Student: The target is a DUF771 domain-containing protein from Bacillaceae: MSKVWWSMQDLKERTGYSEDWLKENILLHPRYRQMLDLENGGFVYYPERKGERWCFIASQMEEFLQKHFRDIFTKKGDTHANQKPLVR

The starting design is an antibody Fv: VH: QVQLVQSGAEVKKPGSSVKVSCKASGGTSEYFIISWVRQAPGQGLEYLGWILVVIGLPKYNEKFKGRVTITADKSTSTAYMELSSLRSEDTAVYYCARVDVSVGGDNEEEYWGQGTMVTVSS VL: DVVMTQSPLSLPVTLGQPASISCRSSQSLVYSNGINYLYWFQQRPGQSPRRLIYKGSNRVSGVPDRFSGSGSGTDFTLKISRVEAEDVGVYYCMQSMKSPKTFGQGTKLEIK

This is the structural model for those sequences.
């Protein structure tokens, strides 16, 4: 993959999940929130003020999704569970 | 081995600006942040902000918003901190520090530059 | 901003004796995953700061085992089991739970 970083739109397209699902189950989830934050050495830029956008380091996000795939599905009987995260 | 080398000491007049550079070398990751921290003579440490160097995406301590600009040049692995409208209380040693990004958020190591003395006097 | 309060601010110690530095935060630094986003730094005279302890109690590689961090939530302690001459300097706690990162005032460790 040649992109260095992903937008929220990129993440949605590559995983097949909605922004709300991604926030609830991954990005703002208590298990991951602080570890993902760039301020704590993670790879996600969390918007803090109006107009700021999400930014994900592409290679790290892809590795994270692959590594934590089972934990994400095991923790929740999700109505969106028909689709697995995909790298496109 | 990671090294951070900062630009040399500066003497500035009130109302002017200063731009300090921090060049990162060594290390195996291209994904890292550079933080800027200052220390006034005989005083403690204060964060100014940080930048994700590979993208050039900064965050700022709101205390300094409007006076501090943090930028990066990915091709040279160099971060810059520019402080404008200098006052005598901005006299301090300015440090850069590097933390590499990890999937687990688990980075123990933080590498520091040698510091850059900025003196603001008339 | 999260306020970090260190105690004592000055700590004269006899060589070989233990030292203990307290840090209290104005807000909890423990997250729901059990991790404390609290760090300890050492700054020797004339040198840049260096990280000693990350995420509450984890010692950075190469830091002597006489340094240990403990505590949770709002109250944290850095201990040095047997102070050596090279331990002279200023010690800072720092939080990264909330932006901006903030430091305590520092504790100056001196040999009596």
């Amino acid at each position: 993959m040649s992109k260095v970083w992903w937008s929220m739109q990129d993440l949605k397209e590559r995983t097949g999940y909605s922004e709300d699902w991604l926030k609830e189950n991954i990005l703002l989830h208590p298990r991951y929130r602080q570890m993902l934050d760039l301020e704590n050495g993670g790879f996600v830029y969390y918007p803090e003020r109006k107009g700021e956008r999400w930014c994900f380091i592409a290679s790290q996000m892809e590795e994270f999704l692959q590594k934590h795939f089972r934990d994400i599905f095991t923790k929740k009987g999700d109505t969106h569970a028909n689709q697995k995260p995909l790298v496109r | 081995q990671v090294q951070l080398v900062q630009s040399g000491a500066e003497v500035k007049k009130p109302g002017s600006s200063v731009k300090v550079s921090c060049k990162a070398s060594g290390g195996t990751s291209e994904y890292f942040i550079i933080s800027w921290v200052r220390q006034a003579p005989g005083q403690g440490l204060e964060y100014l902000g940080w930048i994700l160097v590979v993208i050039g995406l900064p965050k700022y301590n709101e205390k300094f918003k409007g006076r501090v600009t943090i930028t990066a040049d990915k091709s040279t692995s160099t971060a810059y901190m520019e402080l404008s409208s200098l006052r005598s209380e901005d006299t301090a040693v300015y440090y850069c520090a590097r933390v590499d990004v990890s999937v687990g958020g688990d980075n123990e190591e933080e590498y520091w530059g040698q510091g850059t003395m900025v003196t603001v006097s008339s | 901003d999260v306020v970090m309060t260190q105690s004592p601010l000055s700590l004269p110690v006899t060589l070989g004796q233990p030292a203990s530095i307290s840090c209290r935060s104005s807000q909890s630094l423990v997250y729901s995953n059990g991790i404390n986003y609290l760090y300890w730094f050492q700054q020797r005279p004339g040198q840049s700061p260096r990280r000693l302890i990350y995420k509450g109690s984890n010692r950075v590689s190469g830091v002597p085992d006489r340094f240990s961090g403990s505590g949770s939530g709002t109250d944290f302690t850095l201990k040095i089991s047997r102070v050596e001459a090279e331990d002279v300097g200023v010690y800072y706690c720092m939080q990264s739970m909330k932006s901006p990162k903030t430091f305590g005032q520092g504790t100056k460790l001196e040999i009596k």

How does it sit on the target?

Tutor: The structures and outcomes here are computed, not measured, so real binding may differ. Numbering is sequential along each chain, and antibody residues are marked heavy or light.

In CDR-H2, heavy Trp50, Leu52, Ile55 and Leu57 cover a largely hydrophobic patch that includes target Trp5, Leu38, Tyr45, Cys55 and Ile57. CDR-H3 runs from target Gly41 and Phe43 to the helix bearing Gln60 and Phe64. The light chain lies around target Gln34, Glu39 and Asn40.

Student: Heavy Val101 in CDR-H3 rests against target Phe43, Ile57 and Gln60. Does Val101Trp help or hurt?

Tutor: It is predicted to hurt. No reliable bound arrangement emerges, perhaps because a site that fits valine cannot hold an indole ring.

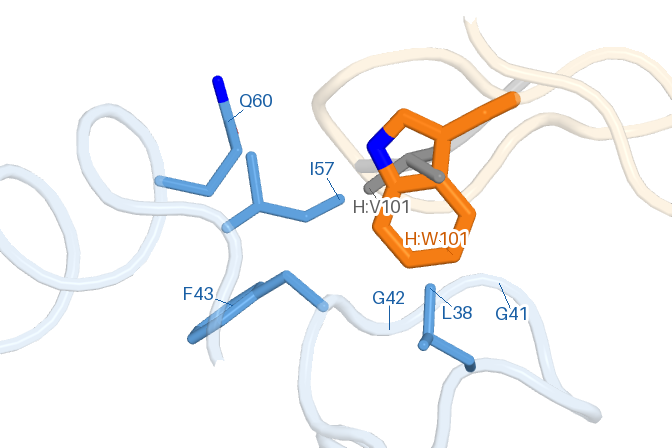
Heavy Val101Trp, with the old side chain gray, the new one orange, and target residues including Phe43, Ile57 and Gln60 blue. These views use one predicted model apiece and draw its polar contacts as dashes; the text follows the consensus of the predictions, so the two can differ.

Student: Light Pro100 in CDR-L3 grazes target Glu39. What would you expect Pro100Arg to do to binding?

Tutor: Probably weaken it. The antibody can no longer be placed with confidence. Arginine could pair with glutamate in principle, but the loop may need proline's rigidity.

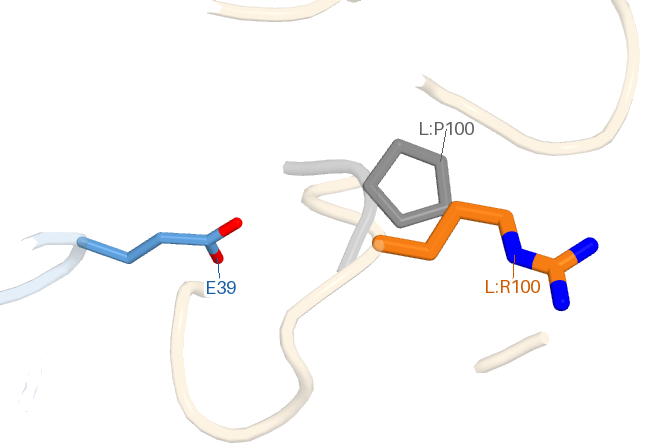
Light Pro100Arg beside target Glu39.

Student: Light Ser32 in CDR-L1 brushes target Pro30. Is Ser32Gly worse than the incumbent, our best design so far?

Tutor: No, it is predicted to be better, and becomes the incumbent. Glycine also just brushes that proline, but light Asn33 now packs against target Arg31. A more flexible backbone may let the loop settle.

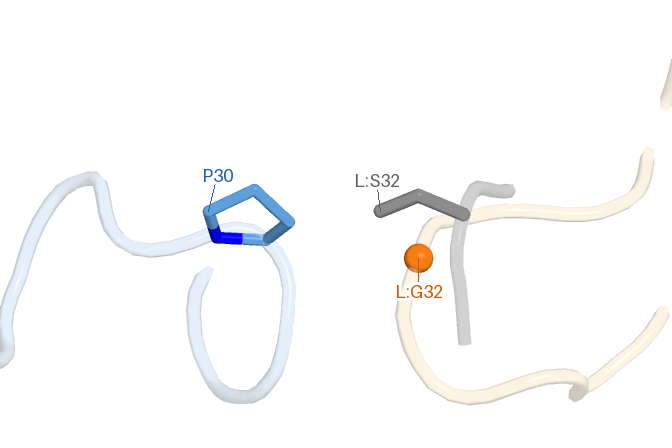
Light Ser32Gly beside target Pro30.

Student: Take that light Asn33, lying against target Arg31. Is Asn33Tyr a better binder, worse or equivalent?

Tutor: Worse, in the prediction. Tyrosine keeps that contact and reaches target Asp71 with packing and a hydrogen bond, so the contacts do not explain the decline.

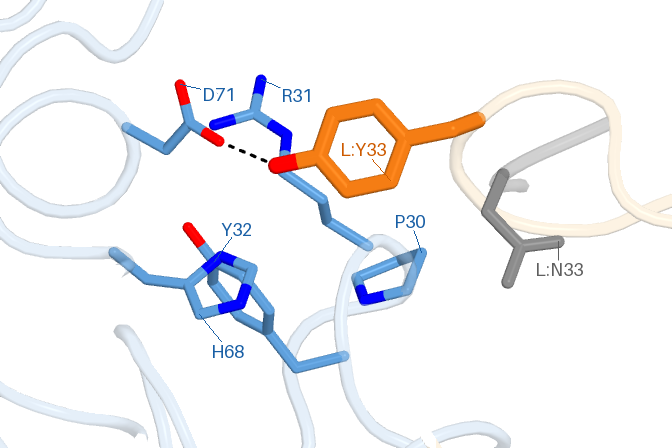
Light Asn33Tyr with target residues including Arg31 and Asp71.

Student: Heavy Leu52 touches target Leu38 and Ile57. Does Leu52Trp raise, lower or preserve binding?

Tutor: It lowers predicted binding. Tryptophan additionally reaches target Trp5, Tyr45 and Cys55, but heavy Leu57 loses target Cys55 and heavy Val101 loses target Gln60. The ring may displace parts that already fit.

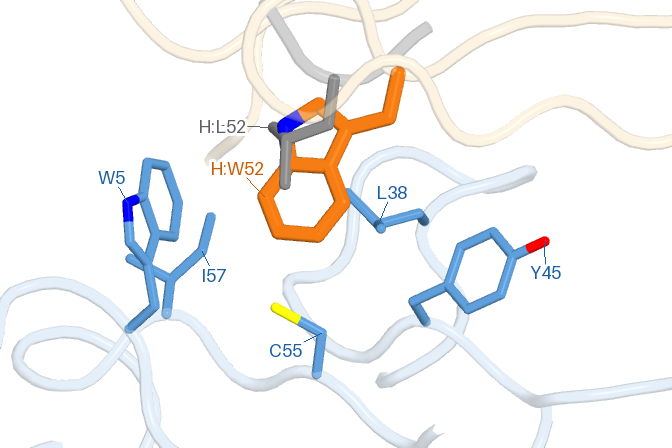
Heavy Leu52Trp among target Trp5, Leu38, Tyr45, Cys55 and Ile57.

Student: Heavy Gly104 in CDR-H3 skims target Met35. How does Gly104Asn affect the bound state?

Tutor: The modelled complex is stabilised, and the mutation is kept. Asparagine lightly touches target Met35 and Lys67, while heavy Glu62 in the framework meets target Arg49. A polar group may suit the lysine's surroundings.

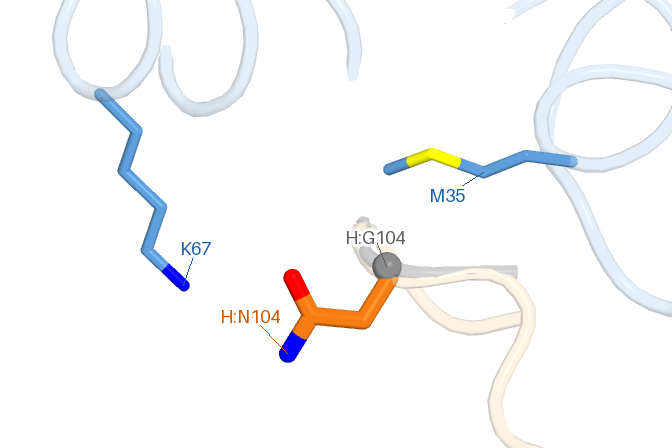
Heavy Gly104Asn near target Met35 and Lys67.

Student: With heavy Asn104 just reaching those residues, does Asn104Ile help or hurt?

Tutor: It is expected to hurt. Isoleucine only skims target Met35, and heavy Leu52, Glu62 and Val103 lose target Ile57, Arg49 and Phe64 respectively. A branched, nonpolar side chain offers the lysine no partner and may shift the loop.

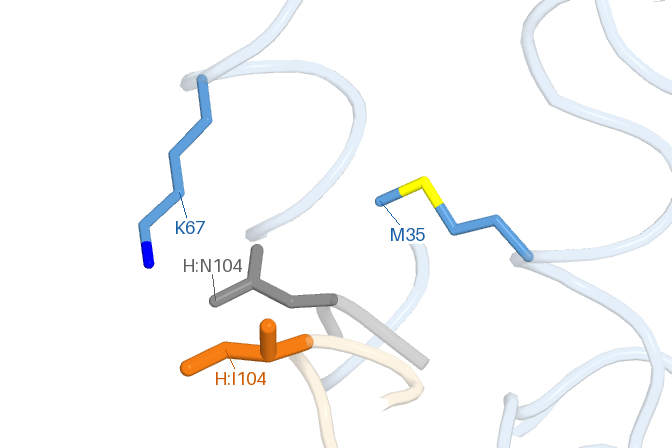
Heavy Asn104Ile near target Met35 and Lys67.

Student: Light Lys101 in CDR-L3 lies against target Glu39 and hydrogen-bonds to its backbone. What should Lys101Phe do to binding?

Tutor: The prediction is a large weakening. Phenylalanine still packs there but cannot donate the hydrogen bond, and a positive charge beside the glutamate is gone. A new hydrogen bond from heavy Tyr47 to target Glu39 apparently cannot compensate.

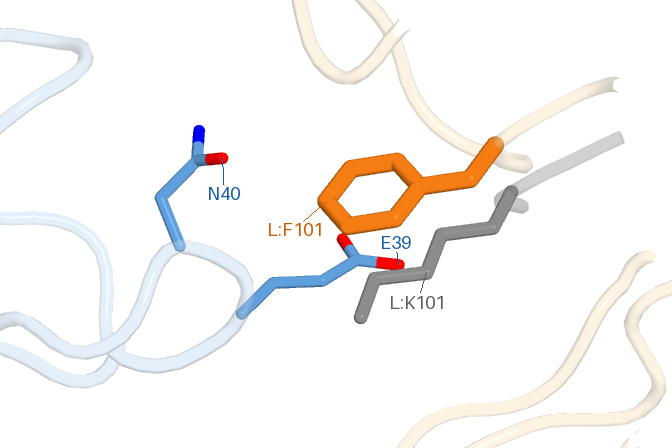
Light Lys101Phe beside target Glu39 and Asn40.

Student: Light Met97 in CDR-L3 packs against target Gln34 and bonds to it through its own backbone. Is Met97Ala worse than the incumbent?

Tutor: No, it is predicted to be about equivalent, and methionine stays. Alanine loses the packing but keeps the hydrogen bond, suggesting that the long side chain is dispensable.

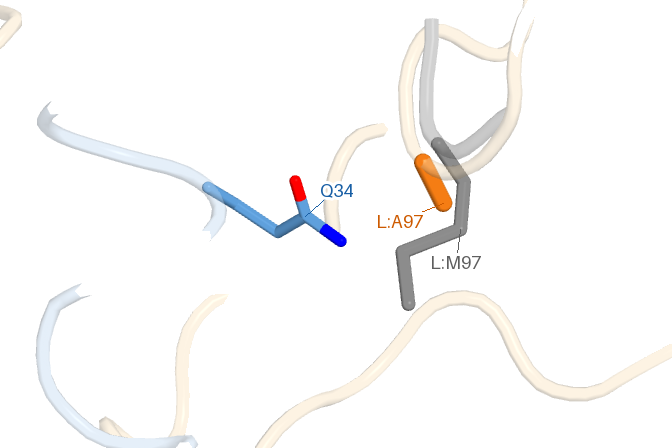
Light Met97Ala beside target Gln34.

Student: Heavy Lys59 in CDR-H2 lies on target Tyr45, hydrogen-bonds to the Tyr46 backbone and forms a salt bridge with Glu48. Is Lys59Ile better, worse or equivalent?

Tutor: Far worse as modelled, with no dependable pose. Isolating a cause is therefore difficult, but isoleucine can supply neither the charge nor the side-chain hydrogen bond.

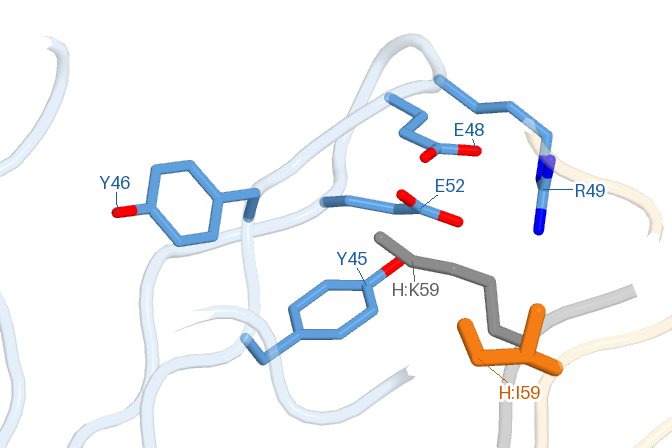
Heavy Lys59Ile with target residues including Tyr45, Tyr46 and Glu48.

Student: Light Tyr39 in CDR-L1 scarcely reaches target Asn40. Does Tyr39Thr raise, lower or preserve binding?

Tutor: It roughly preserves predicted binding, and the incumbent stands. Threonine makes no lasting target contact, so the tyrosine's touch probably contributes little.

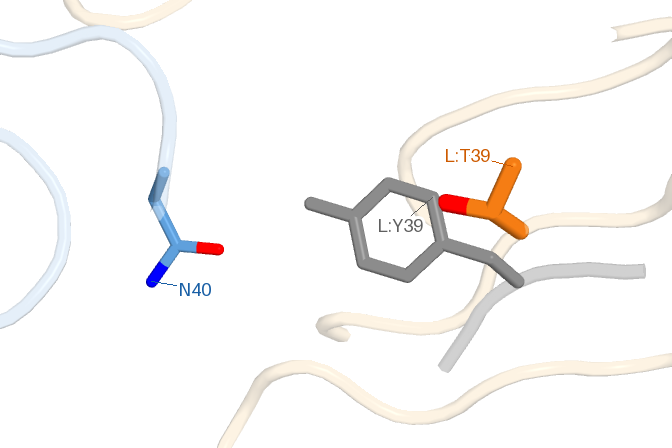
Light Tyr39Thr near target Asn40.

Student: Heavy Val99 in CDR-H3 grazes target Gly41. How would you characterise the impact of Val99Leu?

Tutor: The computed bound state is stabilised, giving a new incumbent. Leucine packs against target Asn40 and Gly41, and heavy Ile33 meets target Leu38 and Glu39. The extra length seems to fill a gap.

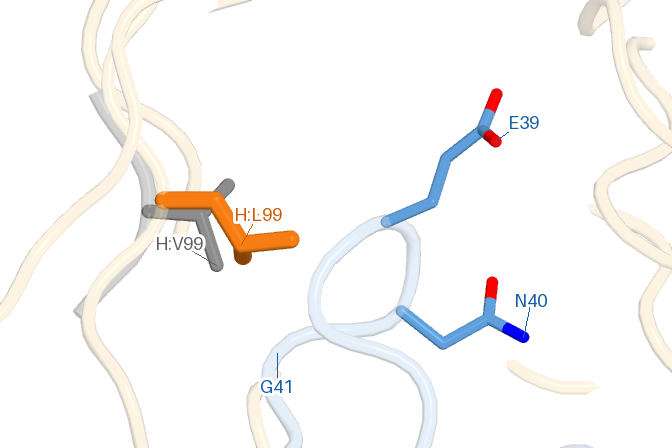
Heavy Val99Leu beside target Glu39, Asn40 and Gly41.

Student: Light Gly32 still brushes target Pro30. Does reverting it with Gly32Ser help or hurt?

Tutor: It hurts, by prediction. Serine grazes target Pro30 and Arg31, but light Asn33 loses its packing against that arginine. This mirrors the earlier result, supporting the idea that glycine helps position its neighbour.

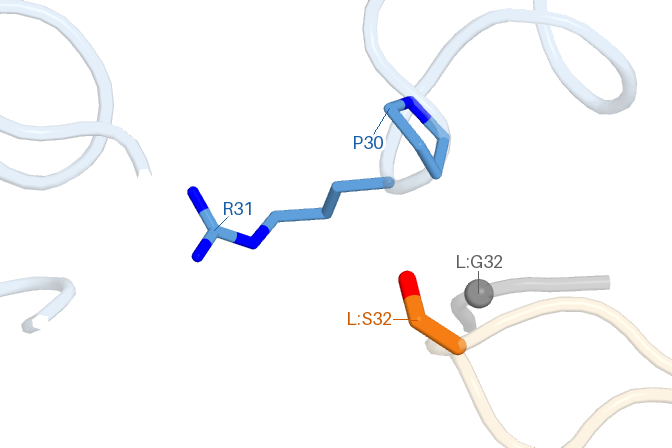
Light Gly32Ser near target Pro30 and Arg31.

Student: The backbone of heavy Pro58 in CDR-H2 hydrogen-bonds to target Tyr45. What do you expect from Pro58Ala?

Tutor: I expect weaker binding. That bond disappears, as does the one from heavy Lys59 to target Tyr46. Alanine has the same backbone carbonyl, so proline probably serves to hold it in position.

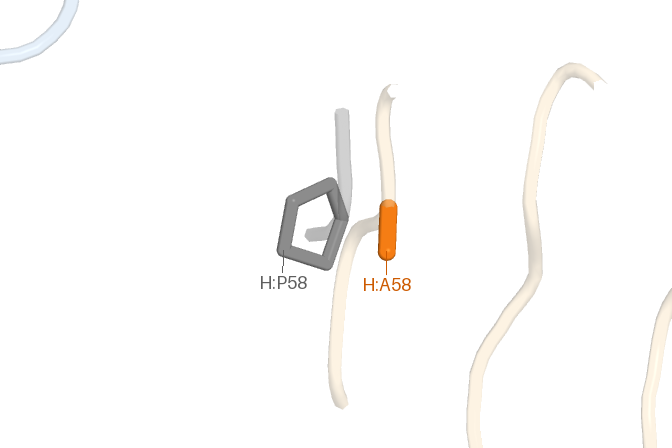
Heavy Pro58Ala, with no target residue close enough to be drawn.

Student: Heavy Lys59 still engages target Tyr45, Tyr46 and Glu48. Is Lys59Phe worse than the incumbent?

Tutor: Yes, it is predicted to be far worse. Phenylalanine merely rests against target Glu48, lysine's polar bonds vanish, and heavy Pro58 loses its bond to target Tyr45. Both hydrophobic replacements fare badly, which points to lysine's charged tip.

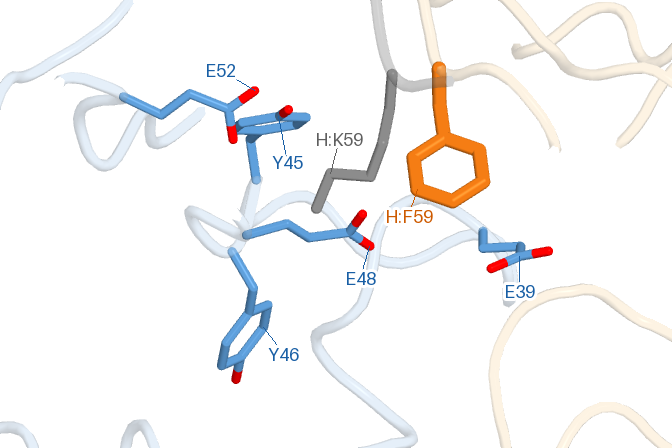
Heavy Lys59Phe with target residues including Tyr45, Tyr46 and Glu48.

Student: In the incumbent, heavy Asn104 now hydrogen-bonds to target Lys67, heavy Gly105 skims target Met35, and light Tyr31 covers target Pro30, Arg33 and Gln34. Evaluate heavy Asn104Asp, heavy Gly105Ala and light Tyr31Asp together.

Tutor: This design is a better binder in the prediction, and all three mutations are kept. Heavy Asp104 packs against target Met35 and Lys67, forms a salt bridge with that lysine and hydrogen-bonds to target His68. Heavy Ala105 sits against target Met35 and Gly41.

Light Asp31 makes only glancing contact, but light Gly32 and Asn33 gain hydrogen bonds to the backbone of target Pro30 and Arg31. Charge pairing, snugger packing and a reseated CDR-L1 could each contribute, and no single mutation can take the credit.

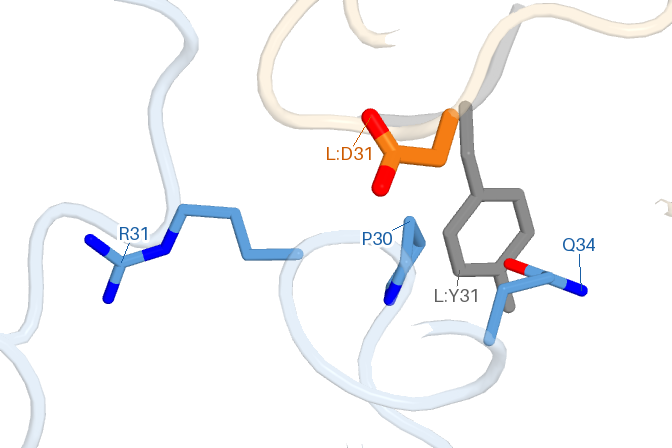
Light Tyr31Asp near target Pro30, Arg31 and Gln34, with the old binder laid onto the new pose.

Student: Light Asn33 now both packs against target Arg31 and bonds to its backbone. Does Asn33Gly raise, lower or preserve binding?

Tutor: Predicted binding is about preserved, and asparagine stays. Glycine only brushes target Pro30 and Arg31, so the lost interactions seem to matter little in this setting.

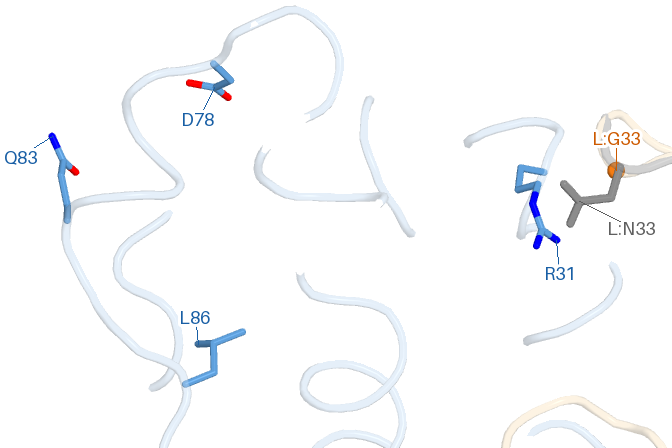
Light Asn33Gly with target Arg31, Asp78, Gln83 and Leu86.

Student: From the same contacts with target Arg31, what does light Asn33Ser do to the bound state?

Tutor: Its modelled stability is essentially unaltered, so the incumbent stands. Serine keeps the hydrogen bond without the packing, again suggesting that a small residue suffices.

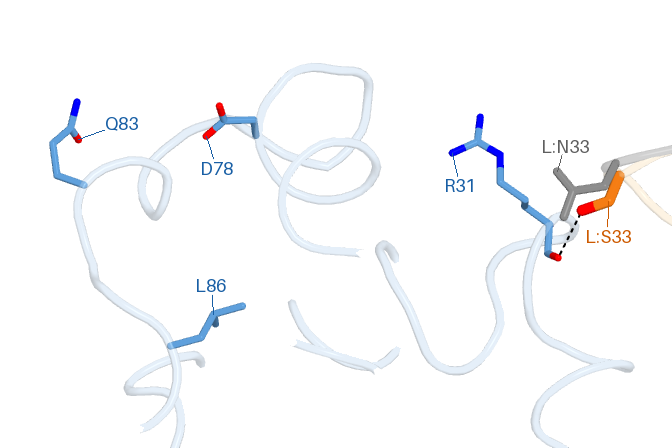
Light Asn33Ser with target Arg31, Asp78, Gln83 and Leu86.

Student: Which design is best overall?

Tutor: The one carrying heavy Val99Leu, Gly104Asp and Gly105Ala with light Tyr31Asp and Ser32Gly: VH: QVQLVQSGAEVKKPGSSVKVSCKASGGTSEYFIISWVRQAPGQGLEYLGWILVVIGLPKYNEKFKGRVTITADKSTSTAYMELSSLRSEDTAVYYCARLDVSVDADNEEEYWGQGTMVTVSS VL: DVVMTQSPLSLPVTLGQPASISCRSSQSLVDGNGINYLYWFQQRPGQSPRRLIYKGSNRVSGVPDRFSGSGSGTDFTLKISRVEAEDVGVYYCMQSMKSPKTFGQGTKLEIK

It is predicted to bind far better than the start, and its interface is modelled with confidence.

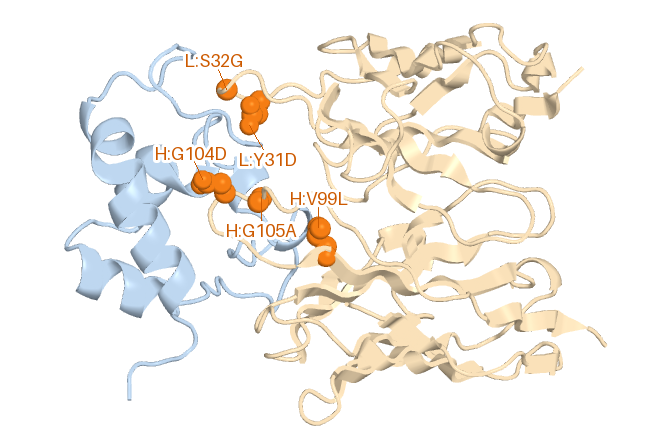
The final complex, with the target pale blue, the binder pale orange, and side chains that differ from the start as orange spheres.

Student: What does this target want from a binder?

Tutor: The predictions favor lysines at heavy 59 and light 101, where they bond to the target's backbone beside acidic residues. They favor moderately sized aliphatic side chains in the core: leucine at heavy 52 and 99, and valine at heavy 101. Heavy 104, facing target Lys67, prefers a polar residue, and the best design has aspartate there alongside heavy Ala105 and light Asp31.

Loop shape appears to matter too, with proline favored at heavy 58 and light 100 and glycine at light 32. Light 33, 39 and 97 tolerate smaller residues. The predictions argue against hydrophobic replacements for either lysine, and against large aromatic rings at heavy 52, heavy 101 or light 33, even where they add contacts.